User: The target is an N-acetylglutamate synthase-like GNAT family acetyltransferase from Actinomycetes.

Target sequence: MGERLVLRRAAGTDVPAIQALVRAAYAPYVERIGREPAPMHADYPSAVLAGNAIVAQHEARIVGVLVCEPINGSLHIENVAVHPDAQGLGVGSALLAHAETLAVSLRLPEIRLYTNARMTENLAYYPRRGFTEVDRRVEDGFDRVFFVRRVEGPQ

Starting nanobody: QVQLQESGGGLVQPGGSLRLSCAASGFTFSDRIMSWVRQAPGEGREWVSSISRSGDTTYYADSVKGRFTIARDNVKNTLYLLMDSLKSDDTAVYYCARARPNGNYGSWGQGTQVTVSS

Predicted complex (target, then binder):
């Protein structure tokens, strides 16, 4: 029996699957960027302990993760990763929709994120999702592009 | 100003034990998730263990599970790493870090060297 996509807060037992998912999702970009992107080294156990990690589950497998945190009056998406084998299932869209719902519930007026300039797919993707580029700069040796999306009030 | 000061490292034979300490000041220690991270020569930093604010929930990297124990004393503002059954692969500089909910670290200590050699 097929299962629908389920979004839920990550539990400690999800940590190995989250780490594997992130490595799979970012591995194709290592050569393009010249080193492992920062999300491949993040402390996902701490994100789970803080309650800031959401997983997307499909057919009992973790196929996506969202890590986000309120910072200075905005919701910051620190990572959105989708397993390469789960593309075409709407996982990324579901995770971003969840982030918007969270921002509304926290009364945060905007969502912020950045991506590496060499992840050119993301540079096209986020504007289609209503994000506006607001800055580009080098941080920690990464060429980063910063995006903001305004969050509408309750509808 | 935030300060994290690690101590307790040293030279030990394989199978030996060490207890690392990290004295914390300049922030409310009991409000922070804390982590141990290590860096072997020529390698990137590797997450080792994390502990919840209360100390009730702990996580370990597979490479150290069953051998290392993370603990905290919120009265003394001190983080600990009890290391048993040490192996040469555990040789590294060990850092105490304030974990961020985003999976990054807000601040680090200067580190303490652990060397496991016969």
């Amino acid at each position: 029996m097929g299962e629908r996509l389920v979004l839920r807060r990550a539990a400690g037992t999800d940590v190995p699957a989250i780490q594997a998912l992130v490595r799979a999702a970012y591995a194709p970009y290592v050569e393009r960027i010249g080193r492992e992107p920062a999300p491949m080294h993040a402390d996902y156990p701490s994100a789970v302990l803080a309650g800031n990690a959401i997983v997307a589950q499909h057919e009992a497998r973790i196929v996506g993760v969202l890590v986000c945190e309120p910072i200075n009056g905005s919701l910051h998406i620190e990572n959105v990763a989708v397993h390469p084998d789960a593309q075409g299932l709407g996982v990324g869209s579901a995770l971003l929709a969840h982030a918007e719902t969270l921002a509304v519930s926290l009364r945060l007026p905007e969502i912020r994120l950045y991506t590496n300039a060499r992840m050119t797919e993301n540079l096209a993707y986020y504007p289609r999702r209503g994000f506006t580029e607001v800055d580009r700069r080098v941080e920690d040796g990464f060429d980063r592009v910063f995006f903001v999306r305004r969050v509408e009030g309750p509808q | 100003q935030v300060q994290l000061q690690e101590s307790g490292g040293g030279l030990v034979q394989p199978g030996g034990s060490l207890r690392l300490s990290c004295a914390a000041s300049g922030f409310t220690f009991s409000d922070r998730i804390m982590s141990w991270v290590r860096q072997a020569p020529g390698e990137g930093r590797e997450w080792v263990s994390s502990i919840s604010r209360s100390g009730d929930t702990t996580y370990y990297a597979d490479s150290v599970k069953g051998r290392f124990t993370i603990a905290r004393d919120n009265v003394k503002n001190t983080l600990y790493l009890l290391m048993d059954s040490l192996k040469s692969d555990d040789t590294a500089v060990y850092y105490c870090a304030r974990a961020r909910p985003n999976g990054n670290y807000g601040s680090w200590g200067q580190g303490t060297q652990v060397t496991v050699s016969s």

Reply: Every structure and effect described here is a computed prediction, with no binding measurements behind it.

User: Numbering each chain sequentially, which direction does binding move with A99T+N102F in the binder's CDR3?

Reply: Downward, by prediction. Neither this design nor the starting one has a reliable placement on the target, so contacts cannot explain the drop. The starting nanobody remains the reference, the best design so far, on which each new one is built.

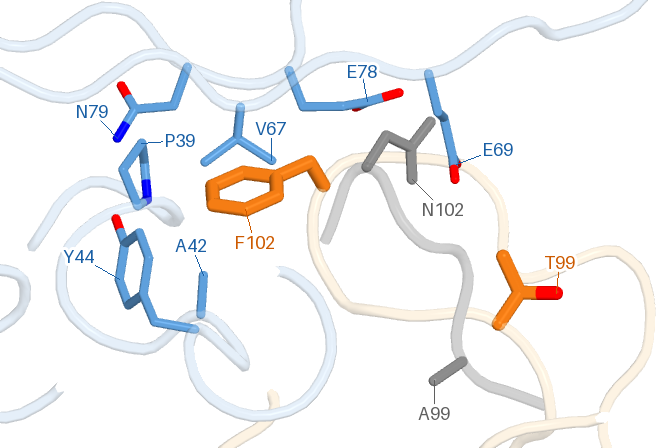
Overlay of A99T+N102F, with old side chains gray, new ones orange and target residues, including Y44, V67 and E78, blue. Each close-up shows one of several predicted models, with close polar atoms joined by dashes; the text counts only contacts that most of the models share.

User: If S50R+Y59R+P101F were the only difference from the reference, would binding remain the same?

Reply: No, it is predicted to decrease. CDR2 gains two positive charges and CDR3 an aromatic ring, but the docking stays uncertain and no single swap can be blamed. None is kept.

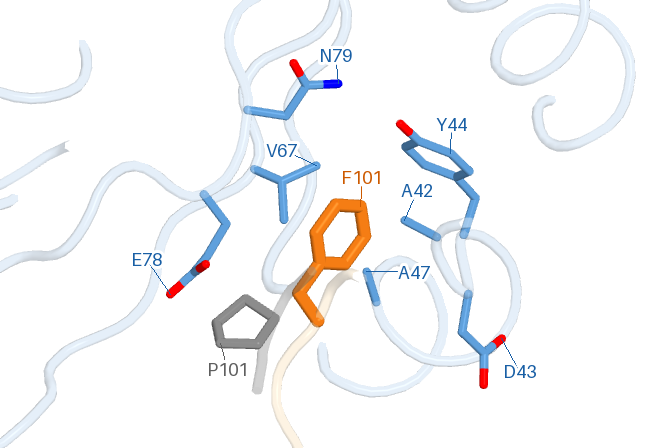
Overlay of P101F with target residues including D43, Y44 and V67.

User: Is binding worse or better with A99S+R100H+Y105F?

Reply: Worse, as modelled. These CDR3 swaps add a hydroxyl, replace an arginine and remove another hydroxyl. There is still no dependable interface to interpret, and the reference stands.

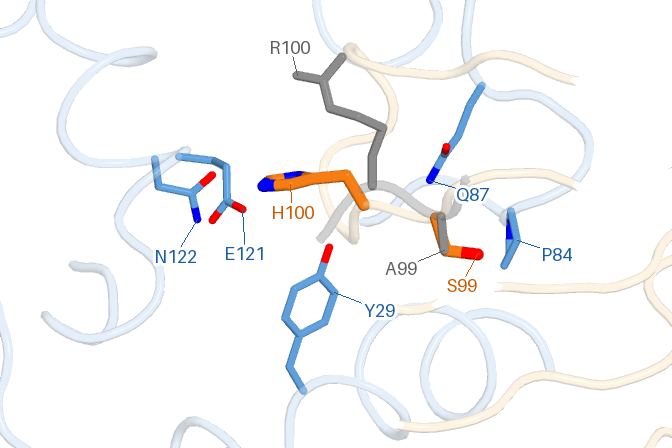
Overlay of A99S+R100H with target residues including Y29, Q87 and E121.

User: Which way does binding move with Y59G+G103P?

Reply: Downward, in the prediction. Glycine strips a ring from CDR2 and proline restricts the CDR3 backbone. With the binding mode unresolved, the cause is unclear, and both are dropped.

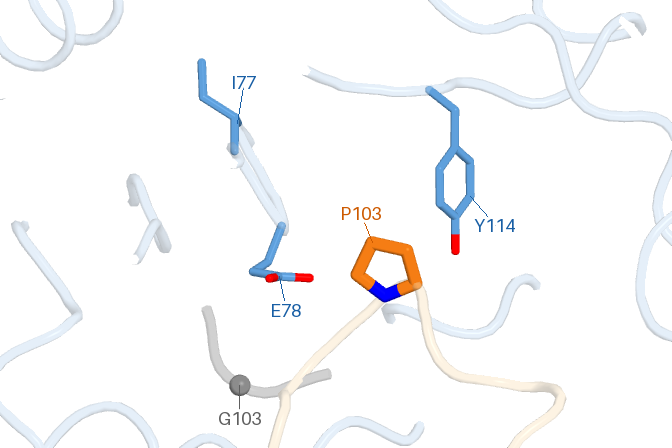
Overlay of G103P with target I77, E78 and Y114.

User: With Y105R as the only change, would binding stay the same?

Reply: No, it is expected to increase. The nanobody now takes a defined position, with R105 in CDR3 resting against target Y114. Arginine's flat, charged end can suit an aromatic ring, which may help, although the target's positive R137 and R144 are also nearby. This design becomes the reference.

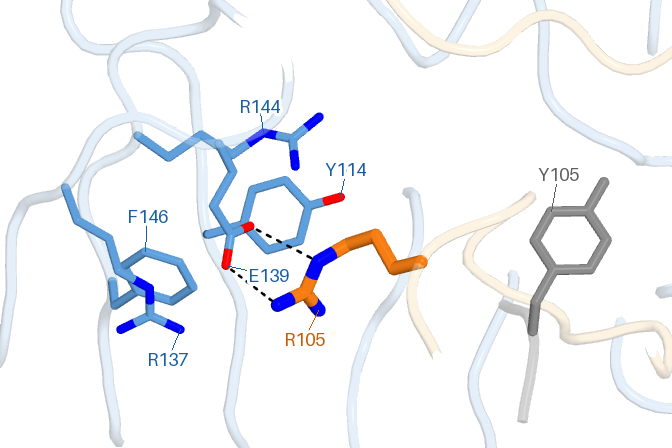
Overlay of Y105R with target residues including Y114, R137 and R144.

User: Is binding worse or better with Y59V+A99N?

Reply: Far worse, by prediction. In the reference, binder Y59 lies against target V15, P45 and L49, while binder A99 only grazes target D43 and S46. The swaps leave no reliable pose and are discarded. Valine may be too short to cover that hydrophobic patch, though A99N could contribute.

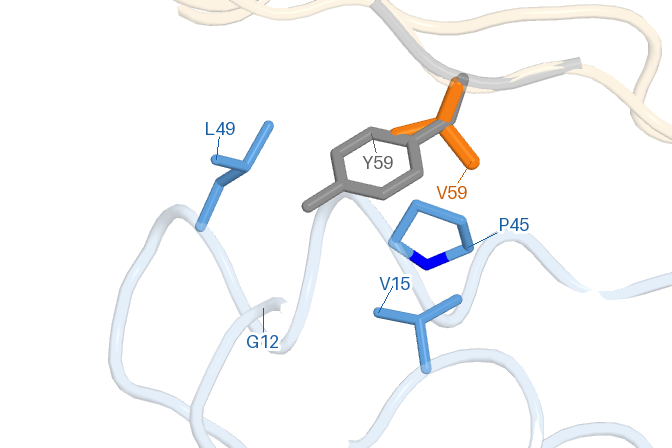
Overlay of Y59V with target G12, V15, P45 and L49.

User: Which direction does binding take with S35D+S52G?

Reply: Sharply downward, as computed. Binder S35 in CDR1 hydrogen-bonds to target D43 and S46, and binder S52 in CDR2 sits against target L49. After the swaps, the placement becomes uncertain. An aspartate facing target D43 would plausibly repel it, but the glycine's effect cannot be separated out. The reference holds.

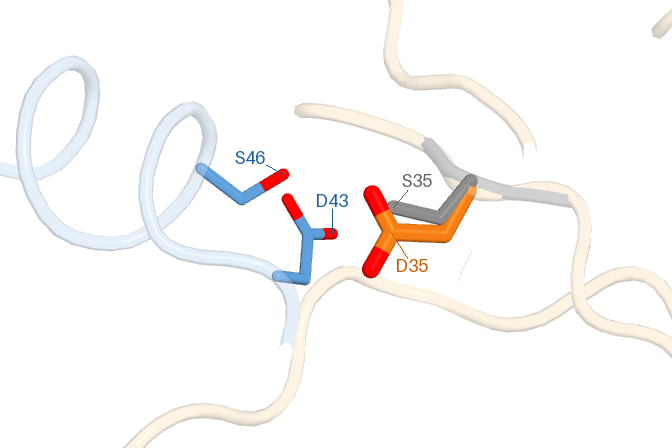
Overlay of S35D with target D43 and S46.

User: If P101F were the only difference, would binding remain the same?

Reply: No, predicted binding decreases. Proline at this CDR3 position contacts target E69 and E78. Phenylalanine reaches target A42, D43, Y44, V67, E78 and N79, and its backbone hydrogen-bonds to that of D43. This broader contact does not explain the decline, and the reference keeps its proline.

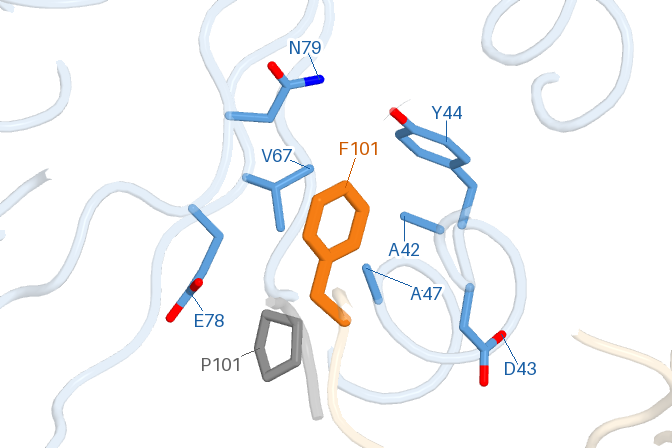
P101F with target residues including A42, D43, Y44 and V67.

User: Is binding worse or better with Y59Q?

Reply: Much worse, as modelled. Replacing the tyrosine that covers target V15, P45 and L49 is enough by itself to unsettle the pose. Flexible, polar glutamine is probably a poor substitute for a broad ring on this nonpolar surface. The binder keeps Y59.

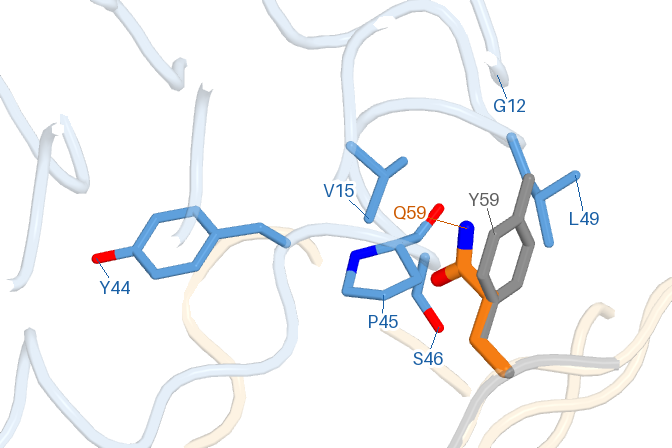
Overlay of Y59Q with target residues including V15, P45 and L49.

User: Which way does binding go with T57S+P101R+N104D?

Reply: Upward, by prediction. In CDR2, position 57 loses a faint contact with target L49. In CDR3, R101 merely brushes target E69, where proline sits against both E69 and E78, and position 104 has no consistent partner before or after. Arginine may suit those acidic neighbors, but the contacts do not really explain the gain. All three swaps enter the reference.

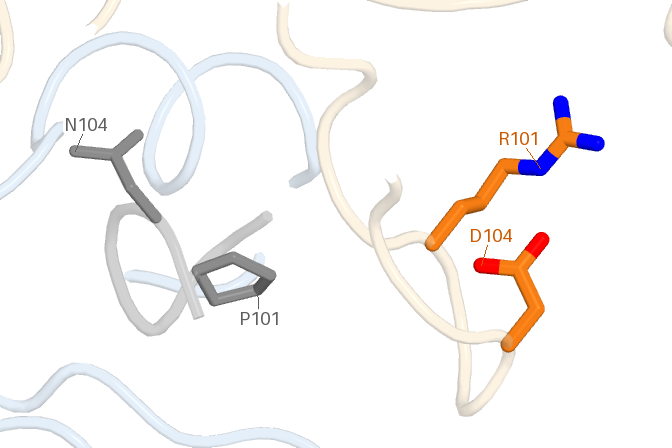
Overlay of P101R+N104D, with no target residue near enough to draw.

User: Would binding remain the same with I33L+R100H+N102Y?

Reply: No, it is predicted to fall steeply. Binder I33 in CDR1 nestles against target S46, L49 and A50. Binder R100 forms salt bridges with target E69 and E78, while binder N102 skims target E69 and P70. The new design has no trustworthy pose. Mostly uncharged histidine would probably forfeit those bridges, though any of the swaps could matter. None is carried forward.

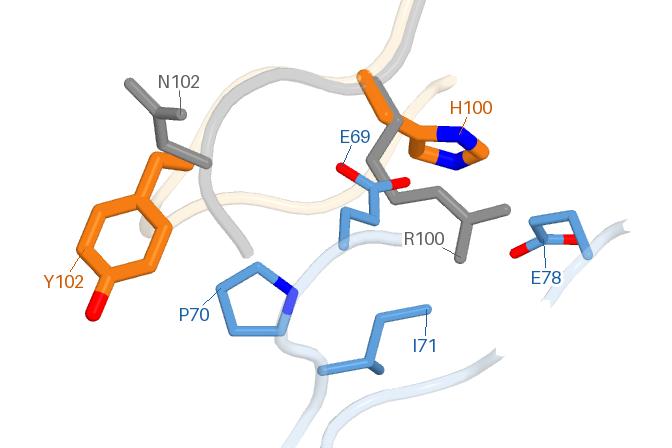
Overlay of R100H+N102Y with target E69, P70, I71 and E78.

User: Is binding worse or better with I33L+R53Q?

Reply: Far worse in the prediction, and the docking is again uncertain. Binder R53 in CDR2 has only a glancing contact with target L49, so suspicion falls on I33L, whose different branching may fit poorly against target S46, L49 and A50. Neither design containing it tests it alone, however. The reference is unchanged.

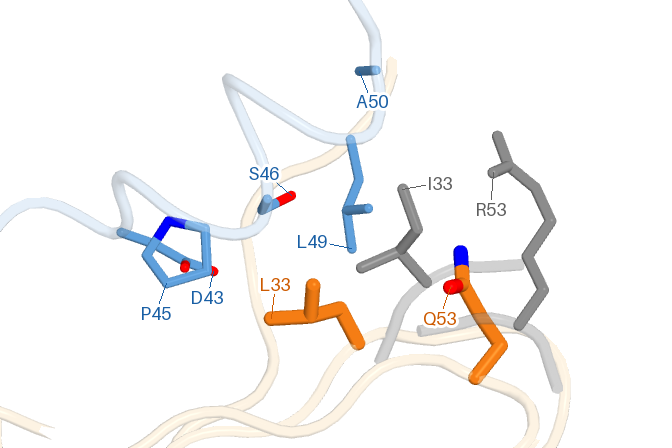
I33L+R53Q with target residues including S46, L49 and A50.

User: Which direction does binding move with R101F+G103L?

Reply: Upward, as computed, making this the reference. Binder position 101 trades a light touch on target E69 for contact with A42, D43, Y44, A47, V67, E78 and N79, including a backbone hydrogen bond to D43. Binder position 103 loses its backbone bond to target P70 and now grazes H41 and D43.

The pose shifts too. Binder N102 gains a hydrogen bond to target Y114, and binder D104 approaches the like-charged target D140. Binder S35 loses its bond to target S46, and framework E46 and W47 lose contacts with target H41. Since P101F alone hurts an earlier reference, phenylalanine's value probably depends on the surrounding sequence, perhaps L103.

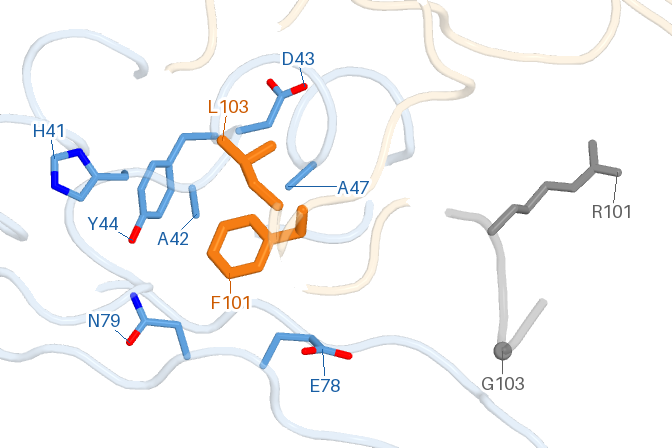
Overlay of R101F+G103L with target residues including H41, D43, Y44 and E78.

User: If S35E+N102W+D104N were the only difference, would binding hold steady?

Reply: No, a large decrease is predicted. In the reference, binder S35 lightly touches target D43, binder N102 bonds to target Y114, and binder D104 forms a salt bridge with target R144. The swaps leave no settled arrangement and are dropped. Repulsion between glutamate and target D43, or tryptophan's bulk, could be responsible.

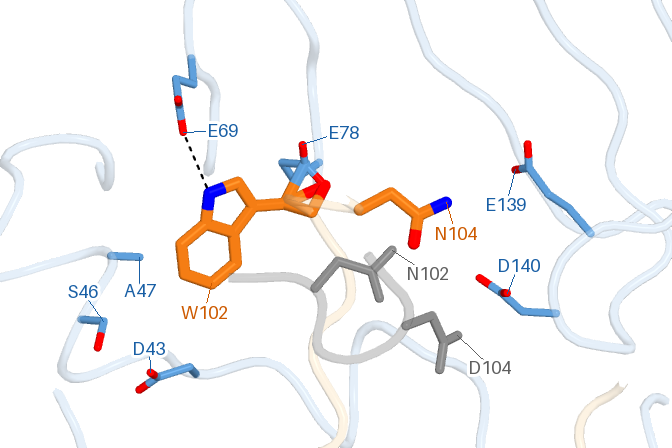
N102W+D104N with target residues including E69, E78 and D140.

User: Is binding worse or better with Y59D?

Reply: Far worse, by prediction. The binder's tyrosine now lies on target G12, P45 and L49, and with aspartate there is no clear pose. As with glutamine, losing the ring's nonpolar surface is the likely cause, and burying a charge may add to the cost. Y59 stays.

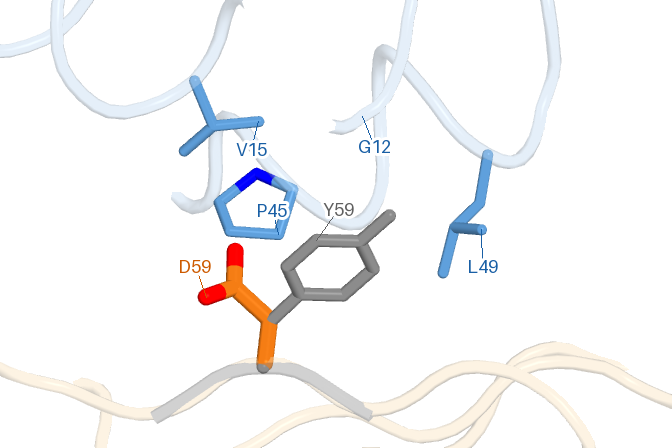
Overlay of Y59D with target G12, V15, P45 and L49.

User: Which way does binding move with S52D+D104N?

Reply: Upward, as modelled, and both swaps are kept. Binder D52 contacts target L49, as serine does. Binder N104 gives up the salt bridge to target R144 but removes a negative charge beside target D140, and only brushes either. Framework E46 and W47 regain target H41, while binder I33 loses target S46 and A50, and binder S50 loses its bond to S46. Relief of repulsion may help, but neither swap is isolated, and D104N also appears in the much poorer S35E+N102W+D104N design.

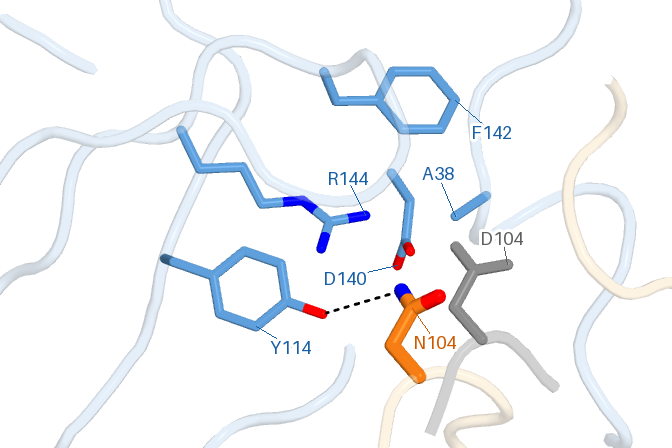
D104N with target A38, Y114, D140, F142 and R144.

User: Which design is best overall?

Reply: This latest one, which is predicted to bind far better than the start and has a confidently modelled interface. It carries S52D+T57S+P101F+G103L+Y105R, with position 104 back to asparagine.

Final sequence: QVQLQESGGGLVQPGGSLRLSCAASGFTFSDRIMSWVRQAPGEGREWVSSIDRSGDSTYYADSVKGRFTIARDNVKNTLYLLMDSLKSDDTAVYYCARARFNLNRGSWGQGTQVTVSS

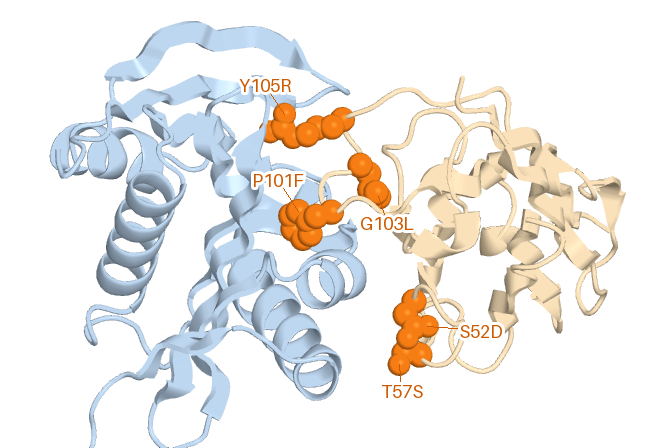
The final complex, with the target pale blue, the binder pale orange and side chains that differ from the start as orange spheres.

User: What does this target want from a binder?

Reply: The predictions favor nonpolar cover for the target's V15, P45 and L49, supplied by tyrosine at binder position 59, with isoleucine at 33 also on L49. In CDR3, they favor arginine at 105, the only swap that helps on its own, which ends up against target I71, hydrogen-bonded to H76 and salt-bridged to E78. Phenylalanine at 101 fits around target Y44 and V67, but is favored only in combination with other swaps.

Polar contacts complete the modelled interface. Binder N102 bonds to target E78 and Y114, binder W47 and S50 bond to target D43, and framework D62 pairs with target R23.

The predictions argue most clearly against trading the binder's Y59 ring for a smaller polar or acidic side chain. More tentatively, since these come with other swaps, they disfavor acids at binder position 35, leucine at 33, histidine at 100 and aromatic rings at 102.